Designing a nanobody against bacterial heat shock protein 15

The target is bacterial heat shock protein 15: MSTSEITDDNETRIDKWLWAARFFKTRSLAAAAVKGGKVRVNGDRAKPSRLVKILDQLYIKRGDFSFDISIIAIAEKRVSARQAKLLYTETDKSIRQREKLTETIRIERKAAAQYGGRPDKQGRRNLMKLQGKV

The starting binder is a nanobody (VHH): QVQLVESGGGLVQVGGSLRLSCVVSGSIDRVYLTGWYRQAPGKRREMVADIFGDGFKRYAGSVKGRFTISRDNAKKTSYLQMNNVKPEDTGVYYCRLISNDLYWGQGTQVTVSS

Computed backbone of the complex, before any changes:
């Protein structure tokens, strides 16, 4: 018997939530991403077991892309892609920055295909610096 | 200032029906989620039903098929229709709203008697 368990419905492990919200295909992948520093909670690094709650701010890096989101709902099991988008809200800035990067990569790949080359990691970093990233 | 006011609680006989209401006052930008929670003495607070901004609903397994959540956006009100109530449904029912912040109502008592 514990009143602290009253909040269990409003909190869950970050690795479970990331998997439930479909940011990662498996819970093991979500845990690895958290352990590897790809996920921040309210600005801080976290362990995979870190409890998260409604309105926590998450920064999630997935490959070259990032997501800046607020948790809206807790889920204990993996949900459909449509339902997953109900579990959080993403800032307009985060969406726009990801869209800019996608377009930049598309342009670089089109140019590389035309001239027989493709941008390397350094080229992507330089372009991100020009766009005000990192 | 945002306030949530529950009403409609009270005494109801087993198998009966009761409708809870939650009126939102004050100014809020966007409602992402409205829900109903309940707590019996000595037990943890549990989710009963949620309704999301787009109208999607989810229910606790113990109430699915008996309870219905709905809303009237013009009245800034959500409802929990409780049908075929059981003794296990006894408790304090709380309205919860998620917007720019998390808001709770004060709770309304529901008591199911035989």
């Amino acid at each position: 018997m514990s009143t602290s368990e009253i909040t269990d419905d409003n909190e869950t492990r970050i690795d479970k939530w990331l998997w439930a919200a479909r940011f990662f295909k498996t819970r093991s992948l979500a845990a690895a991403a958290v352990k590897g520093g790809k996920v921040r909670v309210n600005g801080d690094r976290a362990k995979p077991s870190r409890l998260v709650k409604i309105l926590d701010q998450l920064y999630i890096k997935r490959g070259d892309f990032s997501f800046d989101i607020s948790i809206i709902a807790i889920a204990e099991k993996r949900v459909s892609a449509r339902q997953a988008k109900l579990l959080y809200t993403e800032t307009d800035k985060s969406i726009r920055q990801r869209e800019k990067l996608t377009e930049t990569i598309r342009i670089e790949r089109k140019a590389a295909a035309q001239y027989g080359g493709r941008p390397d990691k350094q080229g992507r970093r330089n372009l991100m610096k020009l766009q005000g990233k990192v | 200032q945002v306030q949530l006011v529950e009403s409609g609680g009270g005494l109801v006989q087993v198998g009966g029906s009761l409708r809870l209401s939650c009126v939102v006052s004050g100014s809020i930008d966007r409602v992402y989620l409205t829900g109903w929670y309940r707590q019996a003495p000595g037990k943890r607070r549990e989710m009963v039903a949620d309704i999301f901004g787009d109208g999607f609903k989810r229910y606790a397994g113990s109430v699915k098929g008996r309870f219905t959540i709905s809303r009237d956006n013009a009245k800034k009100t959500s409802y929990l229709q409780m049908n075929n109530v059981k003794p296990e449904d006894t408790g304090v029912y709380y309205c919860r709203l998620i917007s720019n912040d998390l808001y709770w109502g004060q709770g309304t008592q529901v008591t199911v008697s035989s």

Residues are numbered sequentially along each chain, not by an antibody scheme. The site includes the target's loop residues Ile54 and Ile72 to Ala75, strand residues Leu55 and Thr89, helical residues Gln83, Leu86 and Leu87, and an N-terminal stretch from Ile6 to Glu11. Much of it is nonpolar.

At the outset, the binder's Tyr32 and Leu33 (CDR1) rest on target Ile72. In CDR2, Phe52, Asp54 and Phe56 gather around target Leu86, and Arg58 hydrogen-bonds to the backbone of target Ile74. In CDR3, Ile98 and Leu102 meet target Ile54, while framework Arg45 reaches target Ile6.

Every structure and outcome here is a computed view of the interface, not a laboratory measurement. Replacements are always in the binder, and each mutant is built from and compared with the parent sequence, the best design up to that point.

Mutant 1. In this binder, Leu33Asp is predicted to reduce binding sharply. The CDR1 leucine lies against target Ile72, but with aspartate the complex cannot be modelled reliably. A carboxylate beside a hydrocarbon side chain likely gives up water without gaining a polar partner. Leu33 stays.

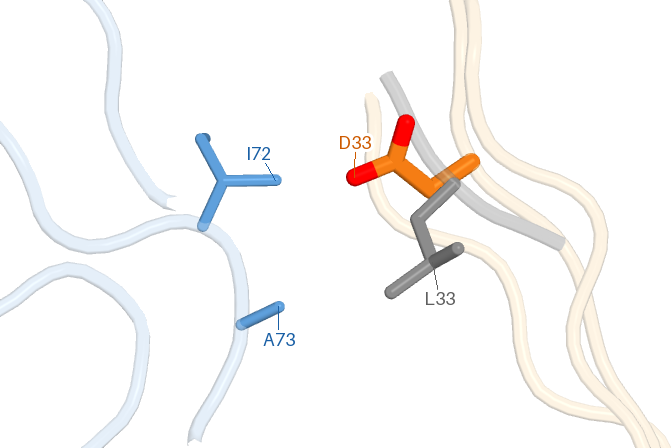
Leu33Asp, overlaid on the parent's pose near target Ile72 and Ala73, with the old side chain gray, the new one orange and target residues blue. Dashes in these pictures mark polar contacts in a single prediction; some don't hold up in repeat predictions, and the text doesn't count them.

Mutant 2. Against the target, Phe56Gly makes for an essentially unchanged binder in the prediction. The CDR2 ring covers target Gln83 and Leu86, whereas glycine only grazes Leu86, and binder Asp54 loses its contact there too. Evidently a visible contact can contribute little. With no gain, the parent keeps Phe56.

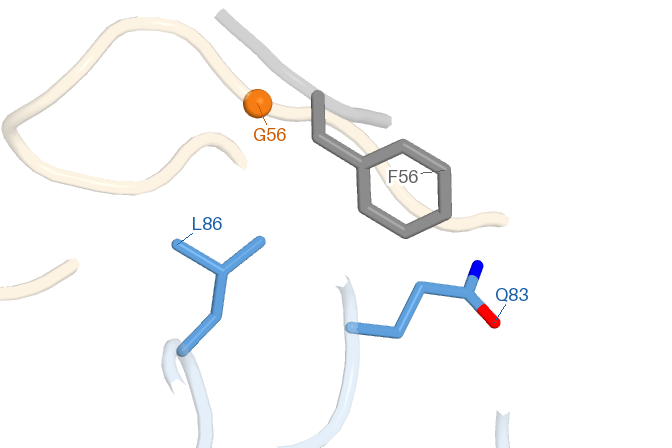
Phe56Gly beside target Gln83 and Leu86.

Mutant 3. Asp54Asn probably improves binding, by the model's estimate. Both side chains sit against target Leu86 and are nearly the same size. The likely benefit is that a neutral amide is easier than a carboxylate to hold against leucine. Asn54 enters the parent sequence.

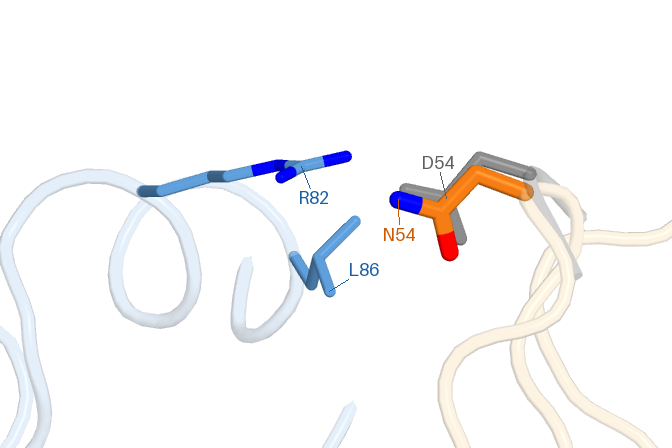
Asp54Asn with target Arg82 and Leu86.

Mutant 4. Due to Leu33Ile+Asp101Gly, the predicted interaction is undermined. Ile33 keeps the contact with target Ile72 and adds Ala73, while position 101 in CDR3 skims target Leu55 as before. The binder's framework Tyr37, however, loses its contact with target Asn10. Altered branching at 33 or a looser loop at 101 could be responsible, and neither replacement is kept.

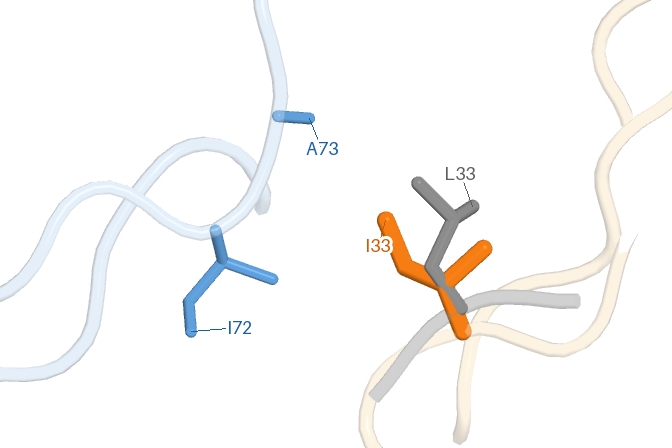
Leu33Ile with target Ile72 and Ala73.

Mutant 5. After Asp101His, the binder is expected to show a gain in affinity over the parent. Either residue makes only glancing contact with target Leu55, so the contacts do not explain the gain. Shedding negative charge may help, though the glycine pairing shows that this does not guarantee improvement. His101 is carried forward.

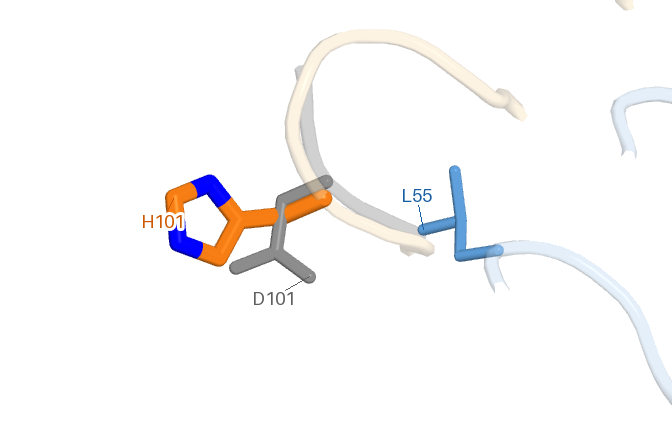
Asp101His near target Leu55.

Mutant 6. In this binder, Tyr32Ile+Phe56Tyr greatly reduces predicted binding. In the parent, Tyr32 spans target Ile72 and Thr89, and Phe56 lies on target Gln83 and Leu86. The mutant has no dependable placement. Since position 56 tolerates glycine, suspicion falls on the lost ring at 32, but an added hydroxyl at 56 could also interfere. The parent stands.

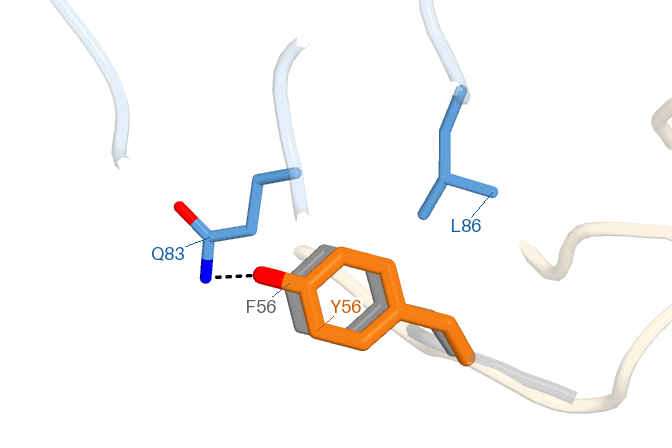
Phe56Tyr beside target Gln83 and Leu86.

Mutant 7. Against the target, Ile98Asp+Ser99His makes for a far worse binder in the prediction. Ile98 nestles among target Ile54, Leu55 and Ile72, while Ser99 just brushes Leu55. With both replaced, the model finds no convincing arrangement. Charge in that nonpolar cluster is the likelier cause, although the histidine is not tested separately. Both are discarded.

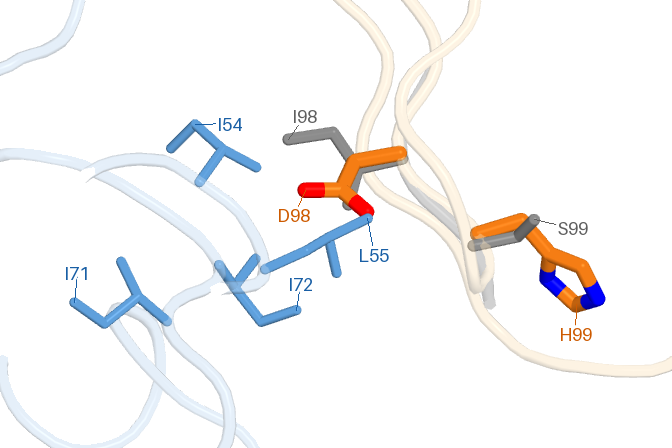
Ile98Asp+Ser99His, overlaid on the parent's pose, with target Ile54, Leu55, Ile71 and Ile72.

Mutant 8. Tyr32Leu+His101Ala probably impairs binding, as modelled. Leu32 still meets target Ile72 but lacks the tyrosine's reach to Thr89, and Ala101 grazes target Leu55 as histidine does. The shorter reach may matter, but this mutant also removes a histidine that was itself an improvement. Tyr32 and His101 remain.

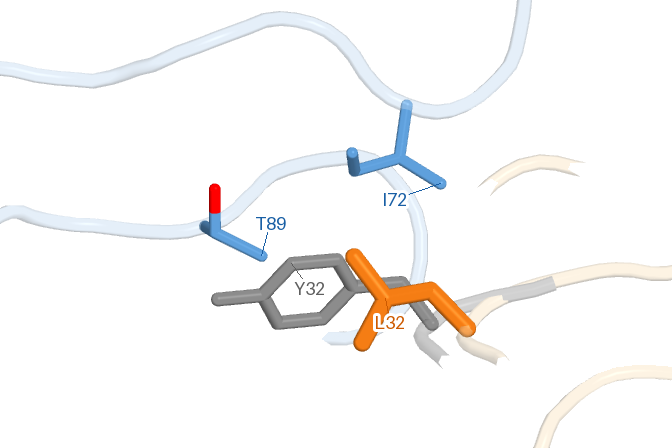
Tyr32Leu with target Ile72 and Thr89.

Mutant 9. Due to Arg58Tyr, the modelled interaction is severely undermined. The hydrogen bond to the backbone of target Ile74 disappears, and the tyrosine settles against target Met1 and Leu86. The binder shifts, separating its Phe52 from target Ala73 and its Asn54 from target Leu86. The long, hydrogen-donating arginine seems to fix the register of CDR2, and it is retained.

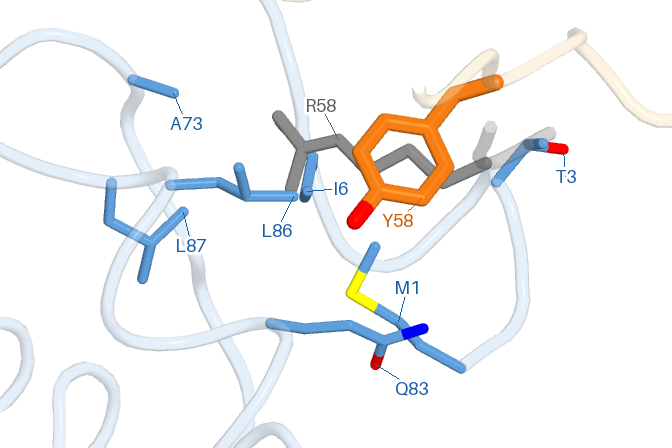
Arg58Tyr with target Met1, Thr3, Ile6, Ala73, Gln83, Leu86 and Leu87.

Mutant 10. After Asn54Tyr, the binder is expected to show a large loss in affinity relative to the parent. Tyrosine still contacts target Leu86, but the binder moves out of position. Together with the aspartate result, this suggests that the spot suits a side chain that is both compact and neutral. Asn54 stays.

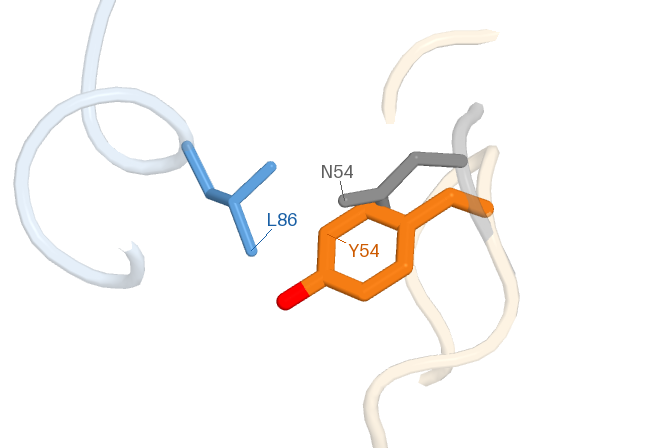
Asn54Tyr beside target Leu86.

Mutant 11. In this binder, Asn100Ser does not appreciably alter predicted binding. Both small polar residues have only marginal contact with target Leu55, so this CDR3 position probably has little to gain or lose from the exchange. The parent keeps Asn100.

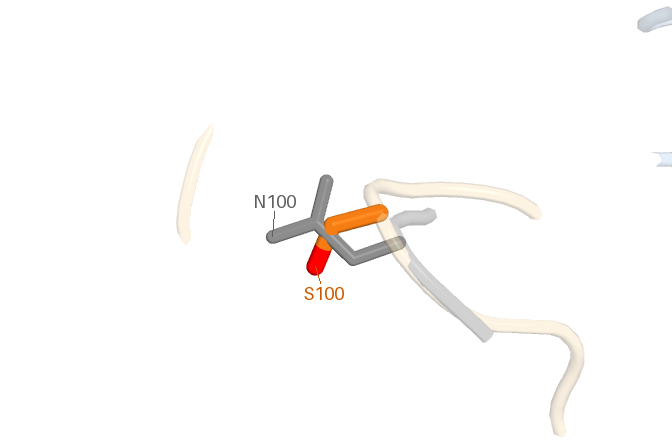
Asn100Ser, with no target residue close enough to be drawn.

Mutant 12. Against the target, Arg96Glu makes for a much worse binder, according to the model. Arg96 of CDR3 only brushes target Asn10 and Ile54. Glutamate forms a salt bridge with target Lys100, but in a different binding arrangement, so the bridge is no addition to the existing interface. Charge reversal may disfavor the approach to the target's acidic Asp8, Asp9 and Glu11. Arg96 is kept.

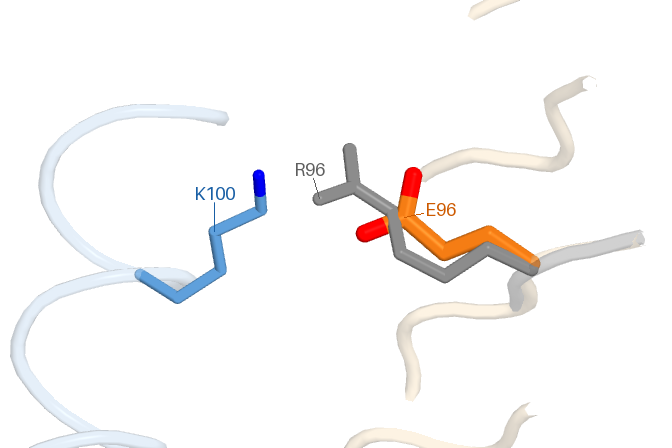
Arg96Glu with target Lys100, the old binder overlaid on the new pose.

Mutant 13. Arg58Phe probably impairs binding badly, on the computed evidence. Phenylalanine cannot replace the hydrogen bond to target Ile74 and lies against target Ile6 instead. The binder slips, and its Tyr37 loses a hydrogen bond to target Asn10. Two aromatic residues now fare alike here, which points to the arginine's backbone bond as an anchor. The parent is unchanged.

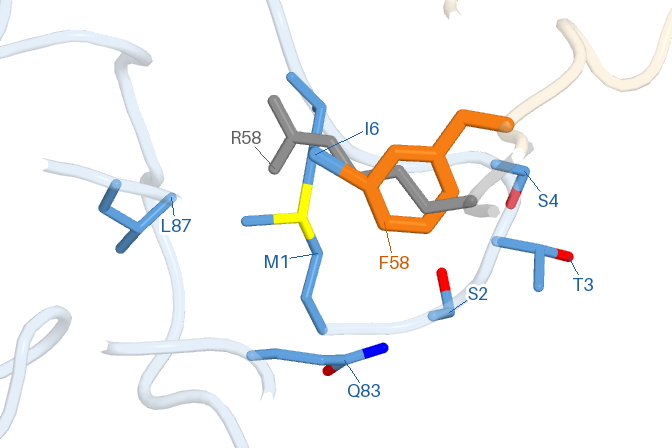
Arg58Phe with target Met1, Ser2, Thr3, Ser4, Ile6, Gln83 and Leu87.

Mutant 14. Due to Phe52Tyr, the predicted interaction is strongly undermined. Phenylalanine touches both Ala73 and Leu86 of the target, whereas tyrosine keeps only Leu86. The binder is displaced, and its Tyr37 again loses the hydrogen bond to target Asn10. This nonpolar niche apparently has no room or partner for a hydroxyl, so Phe52 remains.

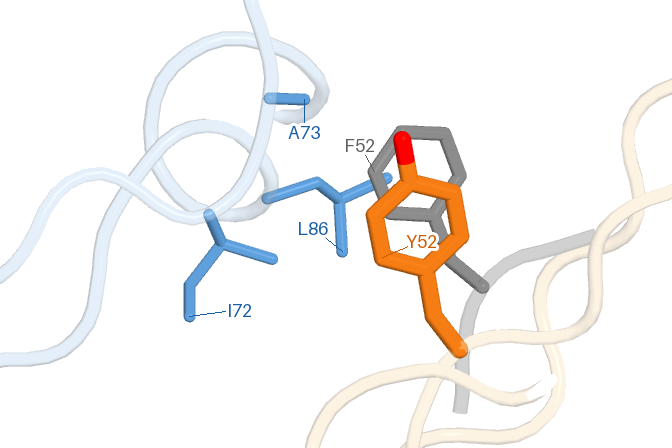
Phe52Tyr with target Ile72, Ala73 and Leu86.

Mutant 15. After Arg96Thr, the binder is expected to show a steep loss in affinity relative to the parent. The arginine's light contacts with target Asn10 and Ile54 give way to a complex too uncertain to interpret. Since a neutral residue is also poorly tolerated, positive charge or length seems to matter more than those contacts imply. Threonine is not adopted.

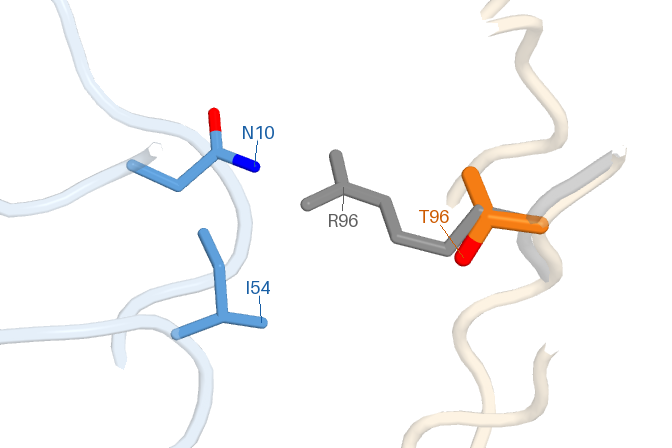
Arg96Thr, overlaid on the parent's pose, with target Asn10 and Ile54.

Mutant 16. In this binder, Leu102Ile leaves predicted binding about the same. In the current parent, the leucine only skims target Ile54 and Leu55, and isoleucine presses more closely on both. The closer fit brings no evident benefit, perhaps because the position is peripheral. Leu102 stays.

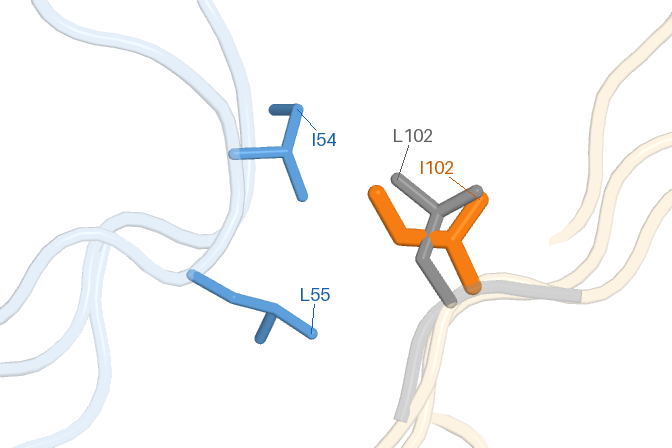
Leu102Ile with target Ile54 and Leu55.

Mutant 17. Against the target, Arg96Lys+Ile98Val makes for a better binder in the prediction. Lys96 keeps a long, positive side chain and grazes target Ile54, though no longer Asn10. Val98 is smaller than isoleucine yet still meets target Ile54, Leu55 and Ile72. Both preserve the local chemistry and may ease the fit, but neither can be credited alone. Both are carried forward.

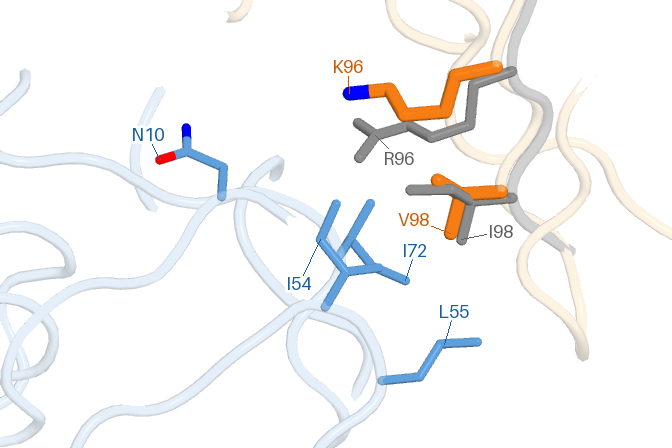
Arg96Lys+Ile98Val with target Asn10, Ile54, Leu55 and Ile72.

The best design overall carries Asp54Asn+Arg96Lys+Ile98Val+Asp101His. It is predicted to bind far better than the starting nanobody, with a confidently modelled interface.

Its sequence is: QVQLVESGGGLVQVGGSLRLSCVVSGSIDRVYLTGWYRQAPGKRREMVADIFGNGFKRYAGSVKGRFTISRDNAKKTSYLQMNNVKPEDTGVYYCKLVSNHLYWGQGTQVTVSS

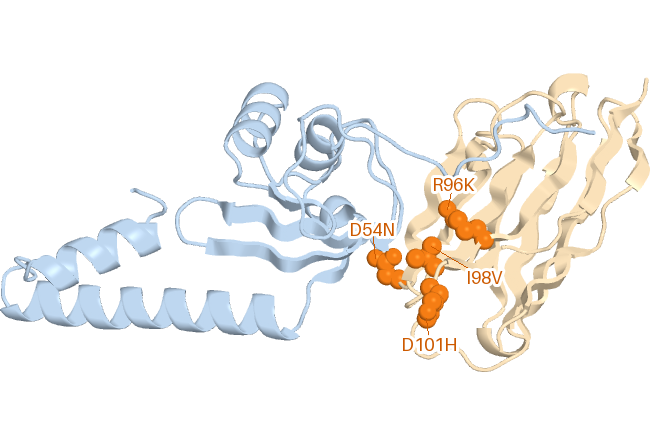
The whole final complex, with the target pale blue, the binder pale orange and the side chains that differ from the start as orange spheres.

For this target, the predictions favor a nonpolar core held in place by a few polar groups. The binder's Tyr32, Leu33 and Val98 surround target Ile72, with the tyrosine extending to target Thr89 and the valine to target Ile54 and Leu55. Binder position 52 suits an unsubstituted aromatic ring against target Ala73 and Leu86, and position 54 a compact, neutral residue. Binder Arg58 supplies the hydrogen bond to the backbone of target Ile74, and position 96 appears to need a long, positive side chain. Framework Tyr37 and Arg44 finish the interface at target Asn10 and Ile6, though neither is varied here.

At the binder's edge, the predictions prefer histidine to aspartate at 101, and they tolerate glycine at 56, serine at 100 and isoleucine at 102. They argue against acidic residues at 33, 96 and probably 98, threonine at 96, tyrosine at 52 or 54, and aromatic rings at 58. Mutants that lose the ring at 32 also fare worse, although always alongside a second replacement.